Shaping a minibinder against a winged helix-turn-helix domain

The target, a winged helix-turn-helix domain-containing protein from Enterobacteriaceae: AKKKKKKPLELRELVVRVKNLLWRIDLARPTPQNASENCYMFSGYCLNVMNHTLEHNGEAIKLTRAEYELLLAFVTNPGKVLHRERLLRMLSARRVETPDLRTIDVLVRRLRHKITPELLVTQHGEGYFLASEVY

The starting binder, 84 residues long: QPNYDLSATSESYEEDGYEVFVVRIRPPISKSIFKANYNRLNSEVWEIMPGYLDFELDIKYDESTKTITFKFTILEEYDEDEDQ

Structure prediction before any mutation:
Amino acid sequence: AKKKKKKPLELRELVVRVKNLLWRIDLARPTPQNASENCYMFSGYCLNVMNHTLEHNGEAIKLTRAEYELLLAFVTNPGKVLHRERLLRMLSARRVETPDLRTIDVLVRRLRHKITPELLVTQHGEGYFLASEVY
Amino acid sequence: QPNYDLSATSESYEEDGYEVFVVRIRPPISKSIFKANYNRLNSEVWEIMPGYLDFELDIKYDESTKTITFKFTILEEYDEDEDQ
């Protein structure tokens, strides 16, 4: 698809979707959680995969859904050069639509503005890698 | 789960060129119950949005009003064309 600014959800439809979600989730029955148990730690950051958040020195950093998915791909493959096509496949595995290859470059640029930019290294002609150990 | 008020208020507006959608719901739950379900709620909300949209999500609980606020900021410029 080309310029596919899909029609955004109507507000009323979004409300219905949120209500249906709450019907599926039993909010009255707490689920024990250990947030620190599900973090990837790298260079002073903590990426929490249970709630899709990023923190640095206790400060929250807002990520979009696509930025989160891209960062997750890097932290699960530290030091490994990930080609743009592989990154696209990893992001597309959770969605029906396949984004454009140029979308990866845009997302990397946006992520570099949100974390230490030197952590995401361009390997010219091949792709990108995370230059950090991950724990 | 029908034991709480699922009526909702909602609004939409533009912020810095992005569409913002806000949905507020007031289930009769405590802050501790909200916290215990936050991870599940946050991740499940991801699945209700169309896959082609990119967005920021903020889910907050106001203890004084017992209101959960879902704020979606739609990133139209991210998805606008990707070319160039």

Let's begin at the site. The binder's sheet lies over a greasy helical patch formed by target L11, L14, V15, V18 and L22. Its helix reaches target N51, while its third strand runs past target K62, T64 and R65, near R110. Every complex here is a predicted structure, and every effect on binding is computed from it, not measured. Each step mutates the current lead, the best binder so far, and is compared with it.

We start with S10I and D83Y. Binder S10 rests on target L11, and D83 has no steady partner. It would seem that the pair leaves predicted affinity where it was. The isoleucine spreads onto target L14 and V15 and the tyrosine grazes target R102, but other contacts slip, perhaps cancelling any gain. We keep the starting binder.

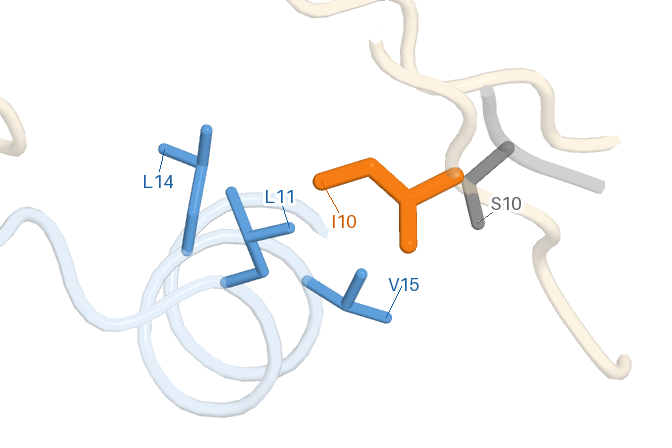
S10I beside target L11, L14 and V15, with the old side chain gray, the new one orange and target residues blue. Here and below, any dashes link polar atoms that lie close in one sampled model; the description keeps to bonds found in a majority of the models.

Next come Q1P and D79E. Binder Q1 brushes target D26, while D79 holds nothing steadily. What is modeled here appears to enhance binding. The proline settles against target W23, and the longer glutamate just reaches target K5, in a lysine-rich stretch that should welcome an acid. This step cannot separate their contributions, and both enter the current lead.

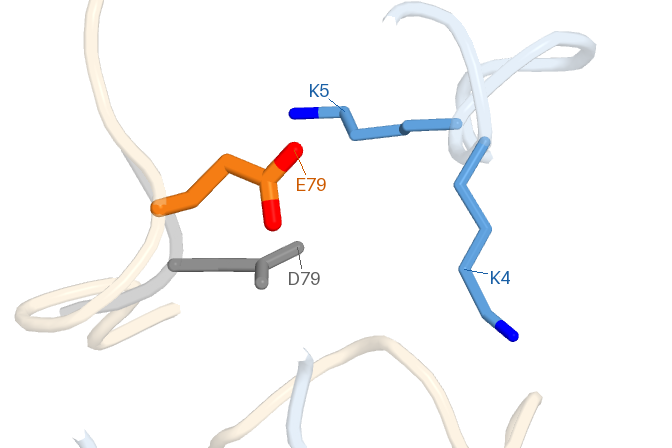
D79E with target K4 and K5.

Now take F21W, where the binder's phenylalanine sits against target L9, L11 and L14. The variant is expected to keep about the same affinity. Tryptophan meets the same leucines, so the larger ring seems to find nothing more to cover. F21 stays.

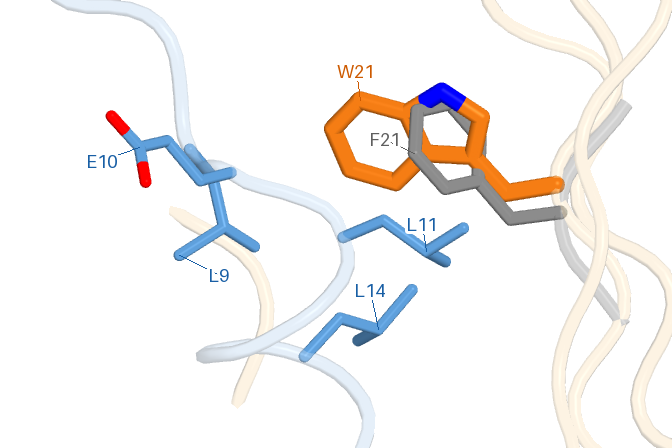
F21W with target L9, E10, L11 and L14.

L53G and E56T both alter the third strand, where L53 touches target L9 and E56 lies against target K62 and T64. It would seem that they lower predicted affinity. Threonine keeps those partners, while glycine trades the leucine contact for a backbone hydrogen bond to target E97. Lost packing and a floppier strand could be responsible, though neither mutation is tested alone.

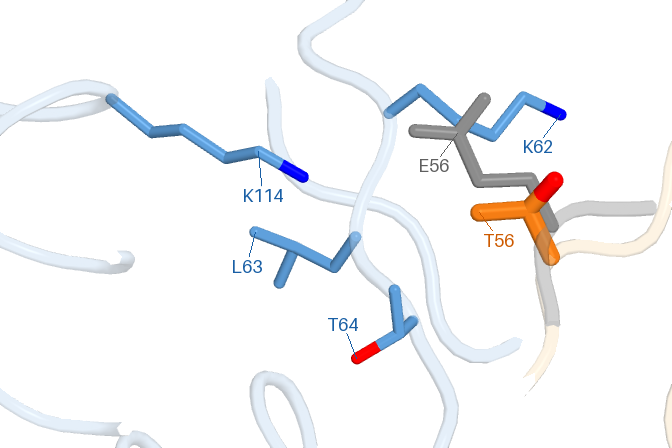
E56T with target K62, L63, T64 and K114.

Consider D54N with E76R. Binder D54 hydrogen-bonds to target T64 and the backbone of R65 and A66, and forms a salt bridge with target R110. E76 has no steady contact. In the model, the pair impairs binding severely. Asparagine keeps the hydrogen bonds but loses the salt bridge, and the arginine finds no partner. Both mutations make the binder more positive against a basic surface, so both may contribute.

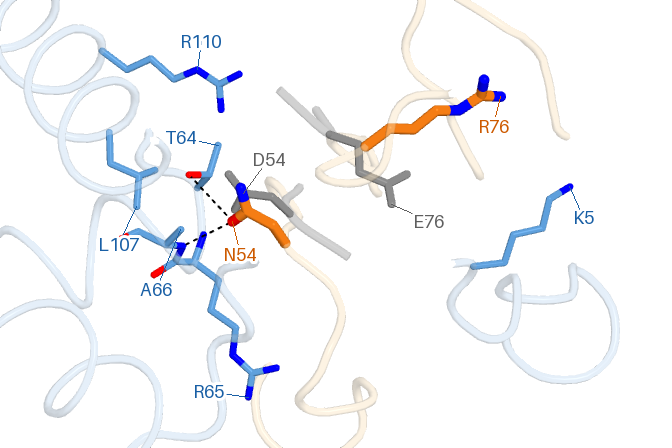
D54N and E76R with target K5, T64, R65, A66, L107 and R110.

E47R changes a helix residue that has a backbone hydrogen bond to target R95. This variant is predicted to lose affinity. The arginine holds no steady contact, and the nearby backbone pairing of binder G51 with target E97 disappears. Repulsion from target R95 is a plausible cause.

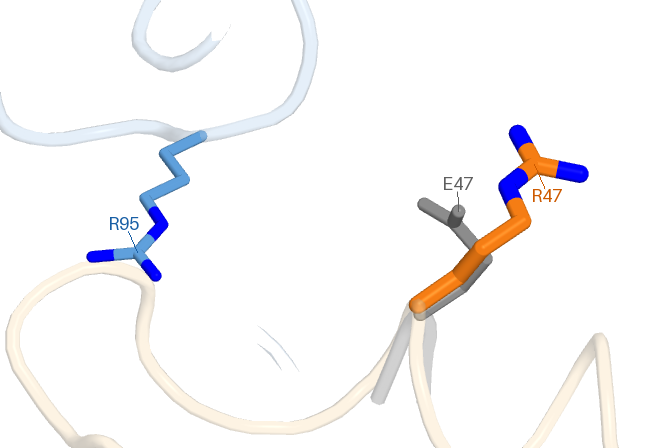
E47R with target R95.

G51D replaces the glycine that pairs with the backbone of target E97. It would seem that predicted affinity falls. The aspartate gains a salt bridge to target R65 and touches R95, but the backbone pairing goes. Glycine probably permits a loop shape that is worth more than the added charge pair.

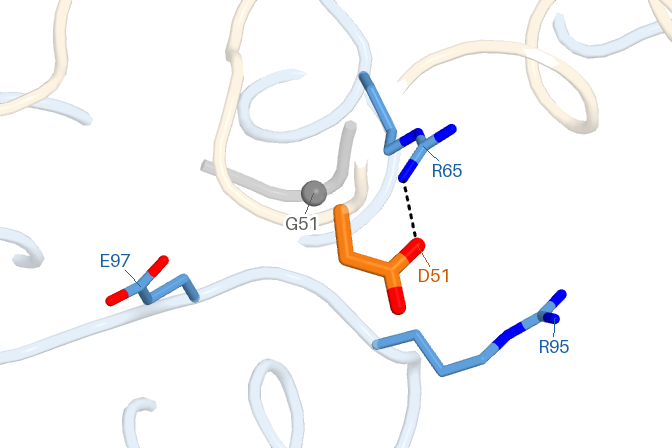
G51D with target R65, R95 and E97.

We turn to S10R and E56D, with S10 on target L11 and E56 on target K62 and T64. What is modeled in this case appears to impair binding. Arginine lies over target L11 and V15, bringing charge to a greasy patch, while aspartate only skims K62. Either could be costly, and the current lead stands.

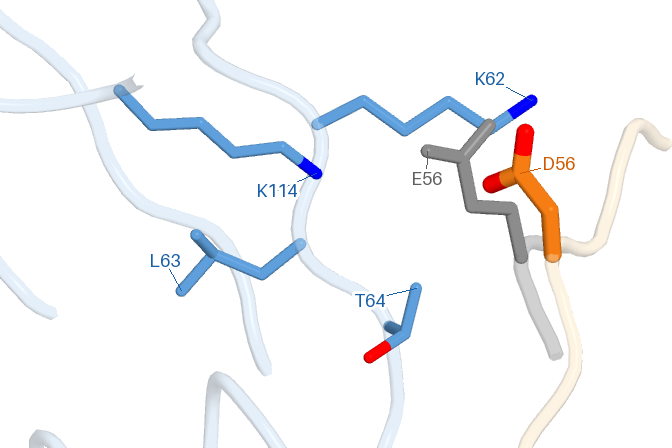
E56D with target K62, L63, T64 and K114.

E56S revisits that position beside target K62 and T64, together with D81E, whose aspartate has no steady partner. The variant is expected to gain affinity. Serine keeps both contacts, and the glutamate just reaches target K3. A compact polar group may suit the strand, or the longer acid may suit the lysines. Both mutations are carried forward.

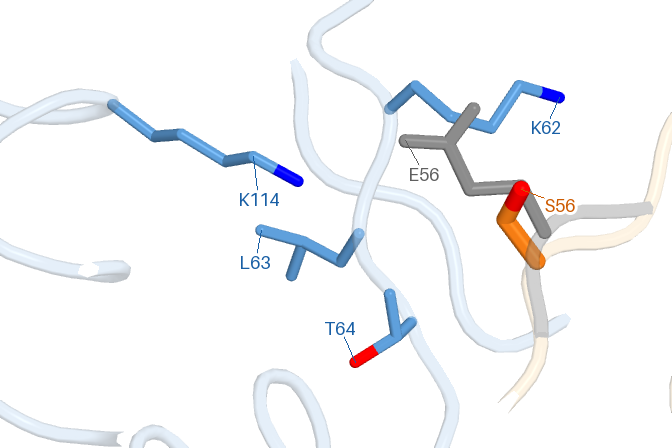
E56S with target K62, L63, T64 and K114.

Back on the helix, N39L replaces an asparagine that touches target M50 and N51 and hydrogen-bonds to the latter. It would seem that this lowers predicted affinity. Leucine contacts target A35 and N51, but its side chain cannot hydrogen-bond, which likely matters here.

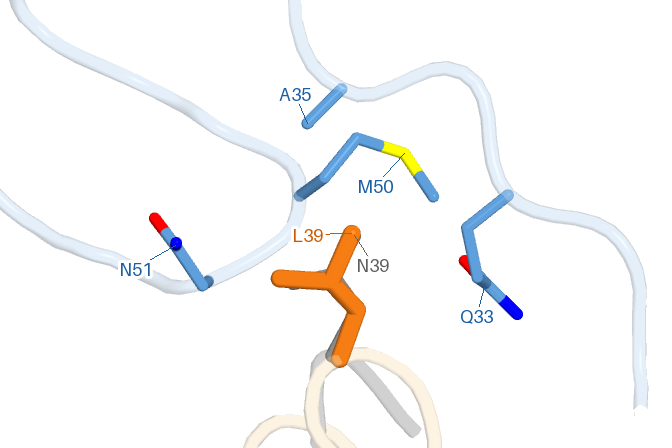
N39L with target Q33, A35, M50 and N51.

N39F changes the same partner of target M50 and N51, along with E81R, where the glutamate grazes target K3. Modeled binding weakens. The ring meets target Q33 and N51 without the hydrogen bond, echoing the leucine. The arginine brushes target A1, K3 and R102, so like charges may add to the cost.

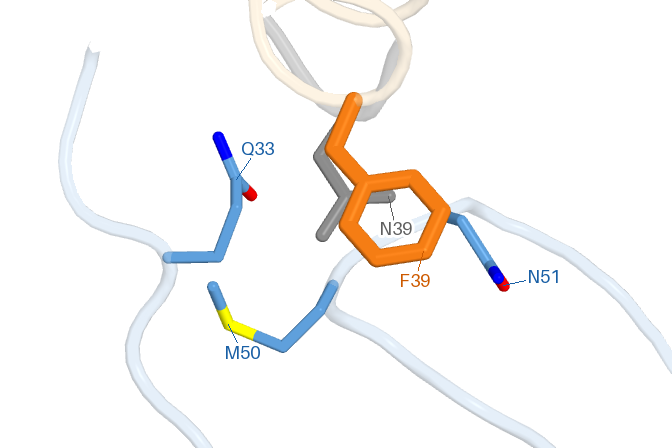
N39F with target Q33, M50 and N51.

P1Q restores the original glutamine in place of the proline on target W23. This variant is predicted to hold roughly the current lead's affinity. Glutamine only skims target R29, so the proline's contact seems dispensable, hinting that D79E mattered more in their shared step. The proline stays.

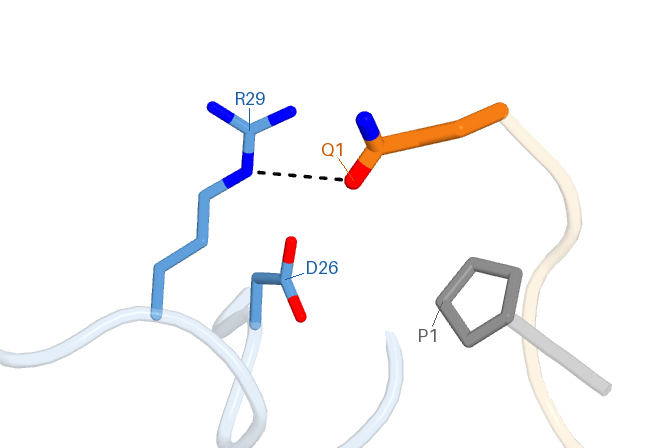
P1Q with target D26 and R29, the old binder laid onto the new pose.

Next are E47L and F55H. In the current lead, E47 forms a salt bridge with target R95, while F55 lies on target R65 and pairs with its backbone. It would seem that predicted affinity drops sharply. Leucine loses the bridge and merely grazes R65, while histidine keeps the phenylalanine's contacts. As with E47R, binder G51 lets go of target E97, which makes the missing acid a suspect without clearing the histidine.

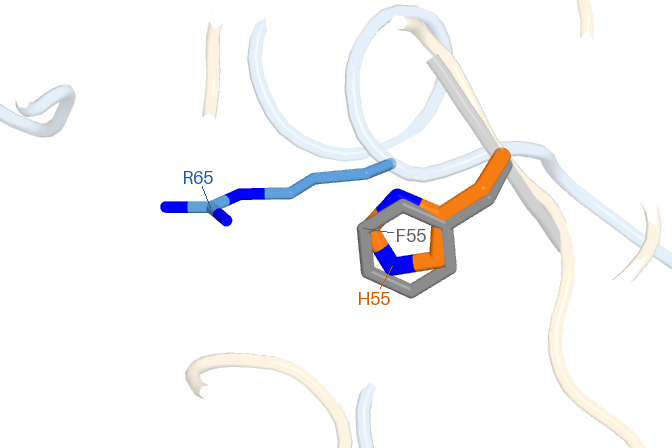
F55H with target R65.

Now we have L6N and S56A, where L6 brushes target K19 and S56 sits against target K62 and T64. What is modeled here appears to impair binding. Asparagine has no steady contact, and alanine keeps the serine's partners, though neighboring backbone bonds to target R65 and E97 are lost. The contacts don't tell us which mutation is responsible.

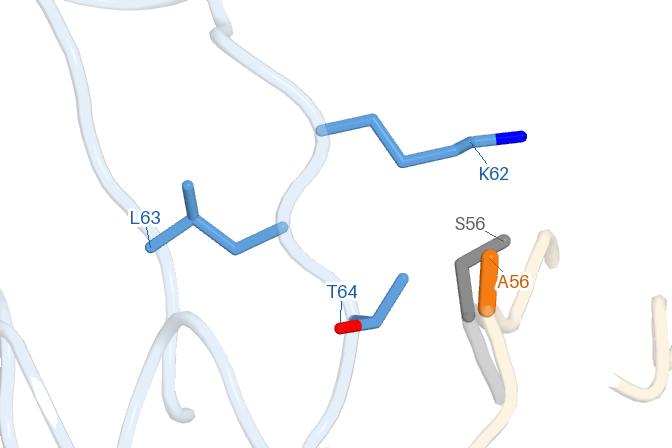
S56A with target K62, L63 and T64.

Y4V and S56N replace a tyrosine grazing target W23 and that same serine on target K62 and T64. The variant is expected to lose a great deal of affinity. Valine packs against W23, while asparagine loses T64, and the G51 pairing with target E97 breaks again. Asparagine may fit this strand poorly, but the valine could share the blame.

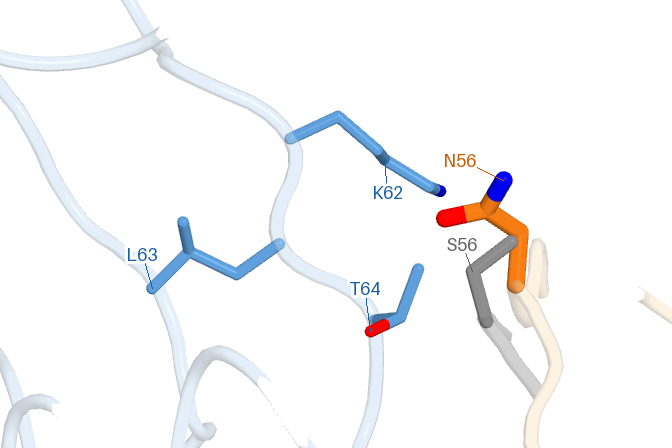
S56N with target K62, L63 and T64.

E77Y changes a fourth-strand glutamate that only just touches target P8. It would seem that predicted affinity rises. Tyrosine packs against that proline and hydrogen-bonds to the backbone of target L9. Aromatic rings sit well on prolines, and the added bond probably helps hold this loop. Y77 joins the current lead.

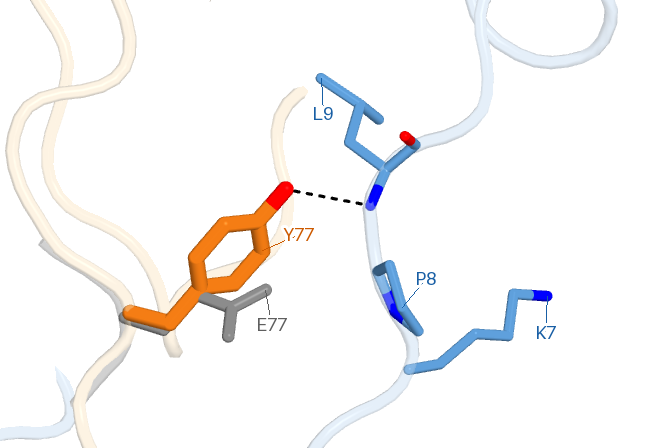
E77Y with target K7, P8 and L9.

Take S43A with P50G. Binder S43 skims target M50 and H52, and P50 has a backbone hydrogen bond to target R65. In the model, binding weakens. Both replacements keep those contacts, but binder W46 loses its own bond to R65. Glycine may loosen a loop that proline braces, although the alanine's share is unknown.

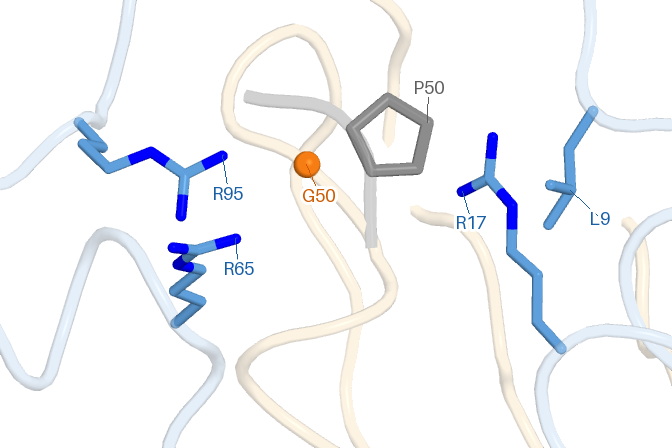
P50G with target L9, R17, R65 and R95.

L41I and Y52F are both conservative swaps. Binder L41 touches target L27, while Y52 lies along target K6 and K7 and hydrogen-bonds to the K7 backbone. This variant is predicted to lose affinity. Isoleucine shifts to target I25, and phenylalanine keeps only K6. The missing hydroxyl may matter, as may the binder's weakened hold on target L27.

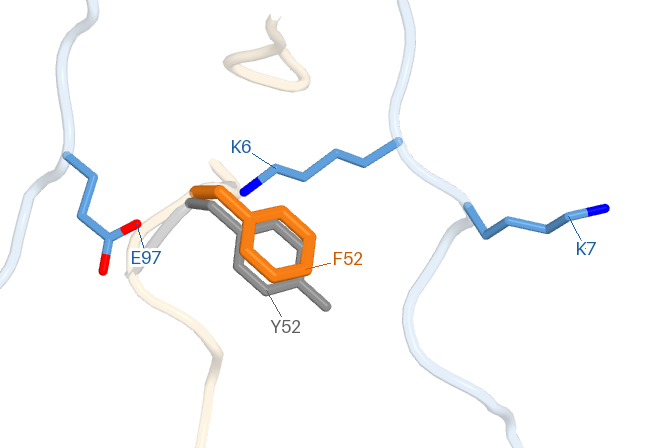
Y52F with target K6, K7 and E97.

The best design overall is the one reached with E77Y, which also carries Q1P, E56S, D79E and D81E. It is predicted to bind far better than the start, with a confidently modeled interface.

Its sequence: PPNYDLSATSESYEEDGYEVFVVRIRPPISKSIFKANYNRLNSEVWEIMPGYLDFSLDIKYDESTKTITFKFTILEYYEEEEDQ

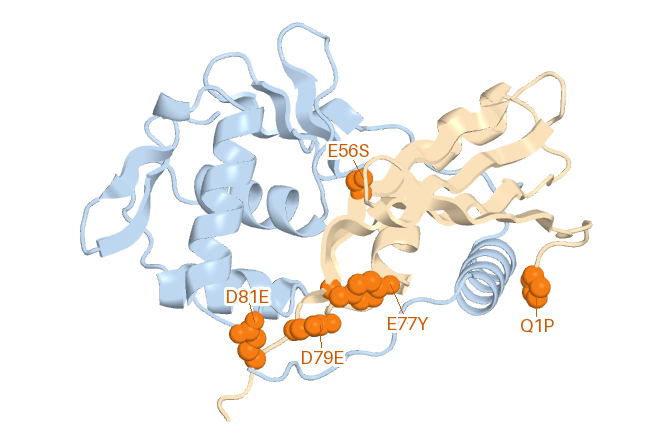
The whole final complex, with the target pale blue, the binder pale orange and side chains that differ from the start as orange spheres.

So what does this target want? The predictions favor a hydrophobic sheet face, with binder F21, V23, F70 and F72 covering the target's greasy helix, where extra bulk brings no clear gain. Binder W46 and F55 lie against target R65 in the best design, and an aromatic that can hydrogen-bond is favored at binder 77, beside target P8 and L9.

Around these, the models prefer asparagine at binder 39 for target N51, an acid at 47 near target R95, and glycine at 51 for backbone pairing with target E97. With less certainty, since they were changed in pairs, they favor D54 facing target R110, S56, P50, the hydroxyl of Y52, and glutamates at 79 and 81 beside the target's lysines. They argue against adding positive charge near these basic patches, replacing N39 with a greasy side chain, or disturbing the binder's loop around G51.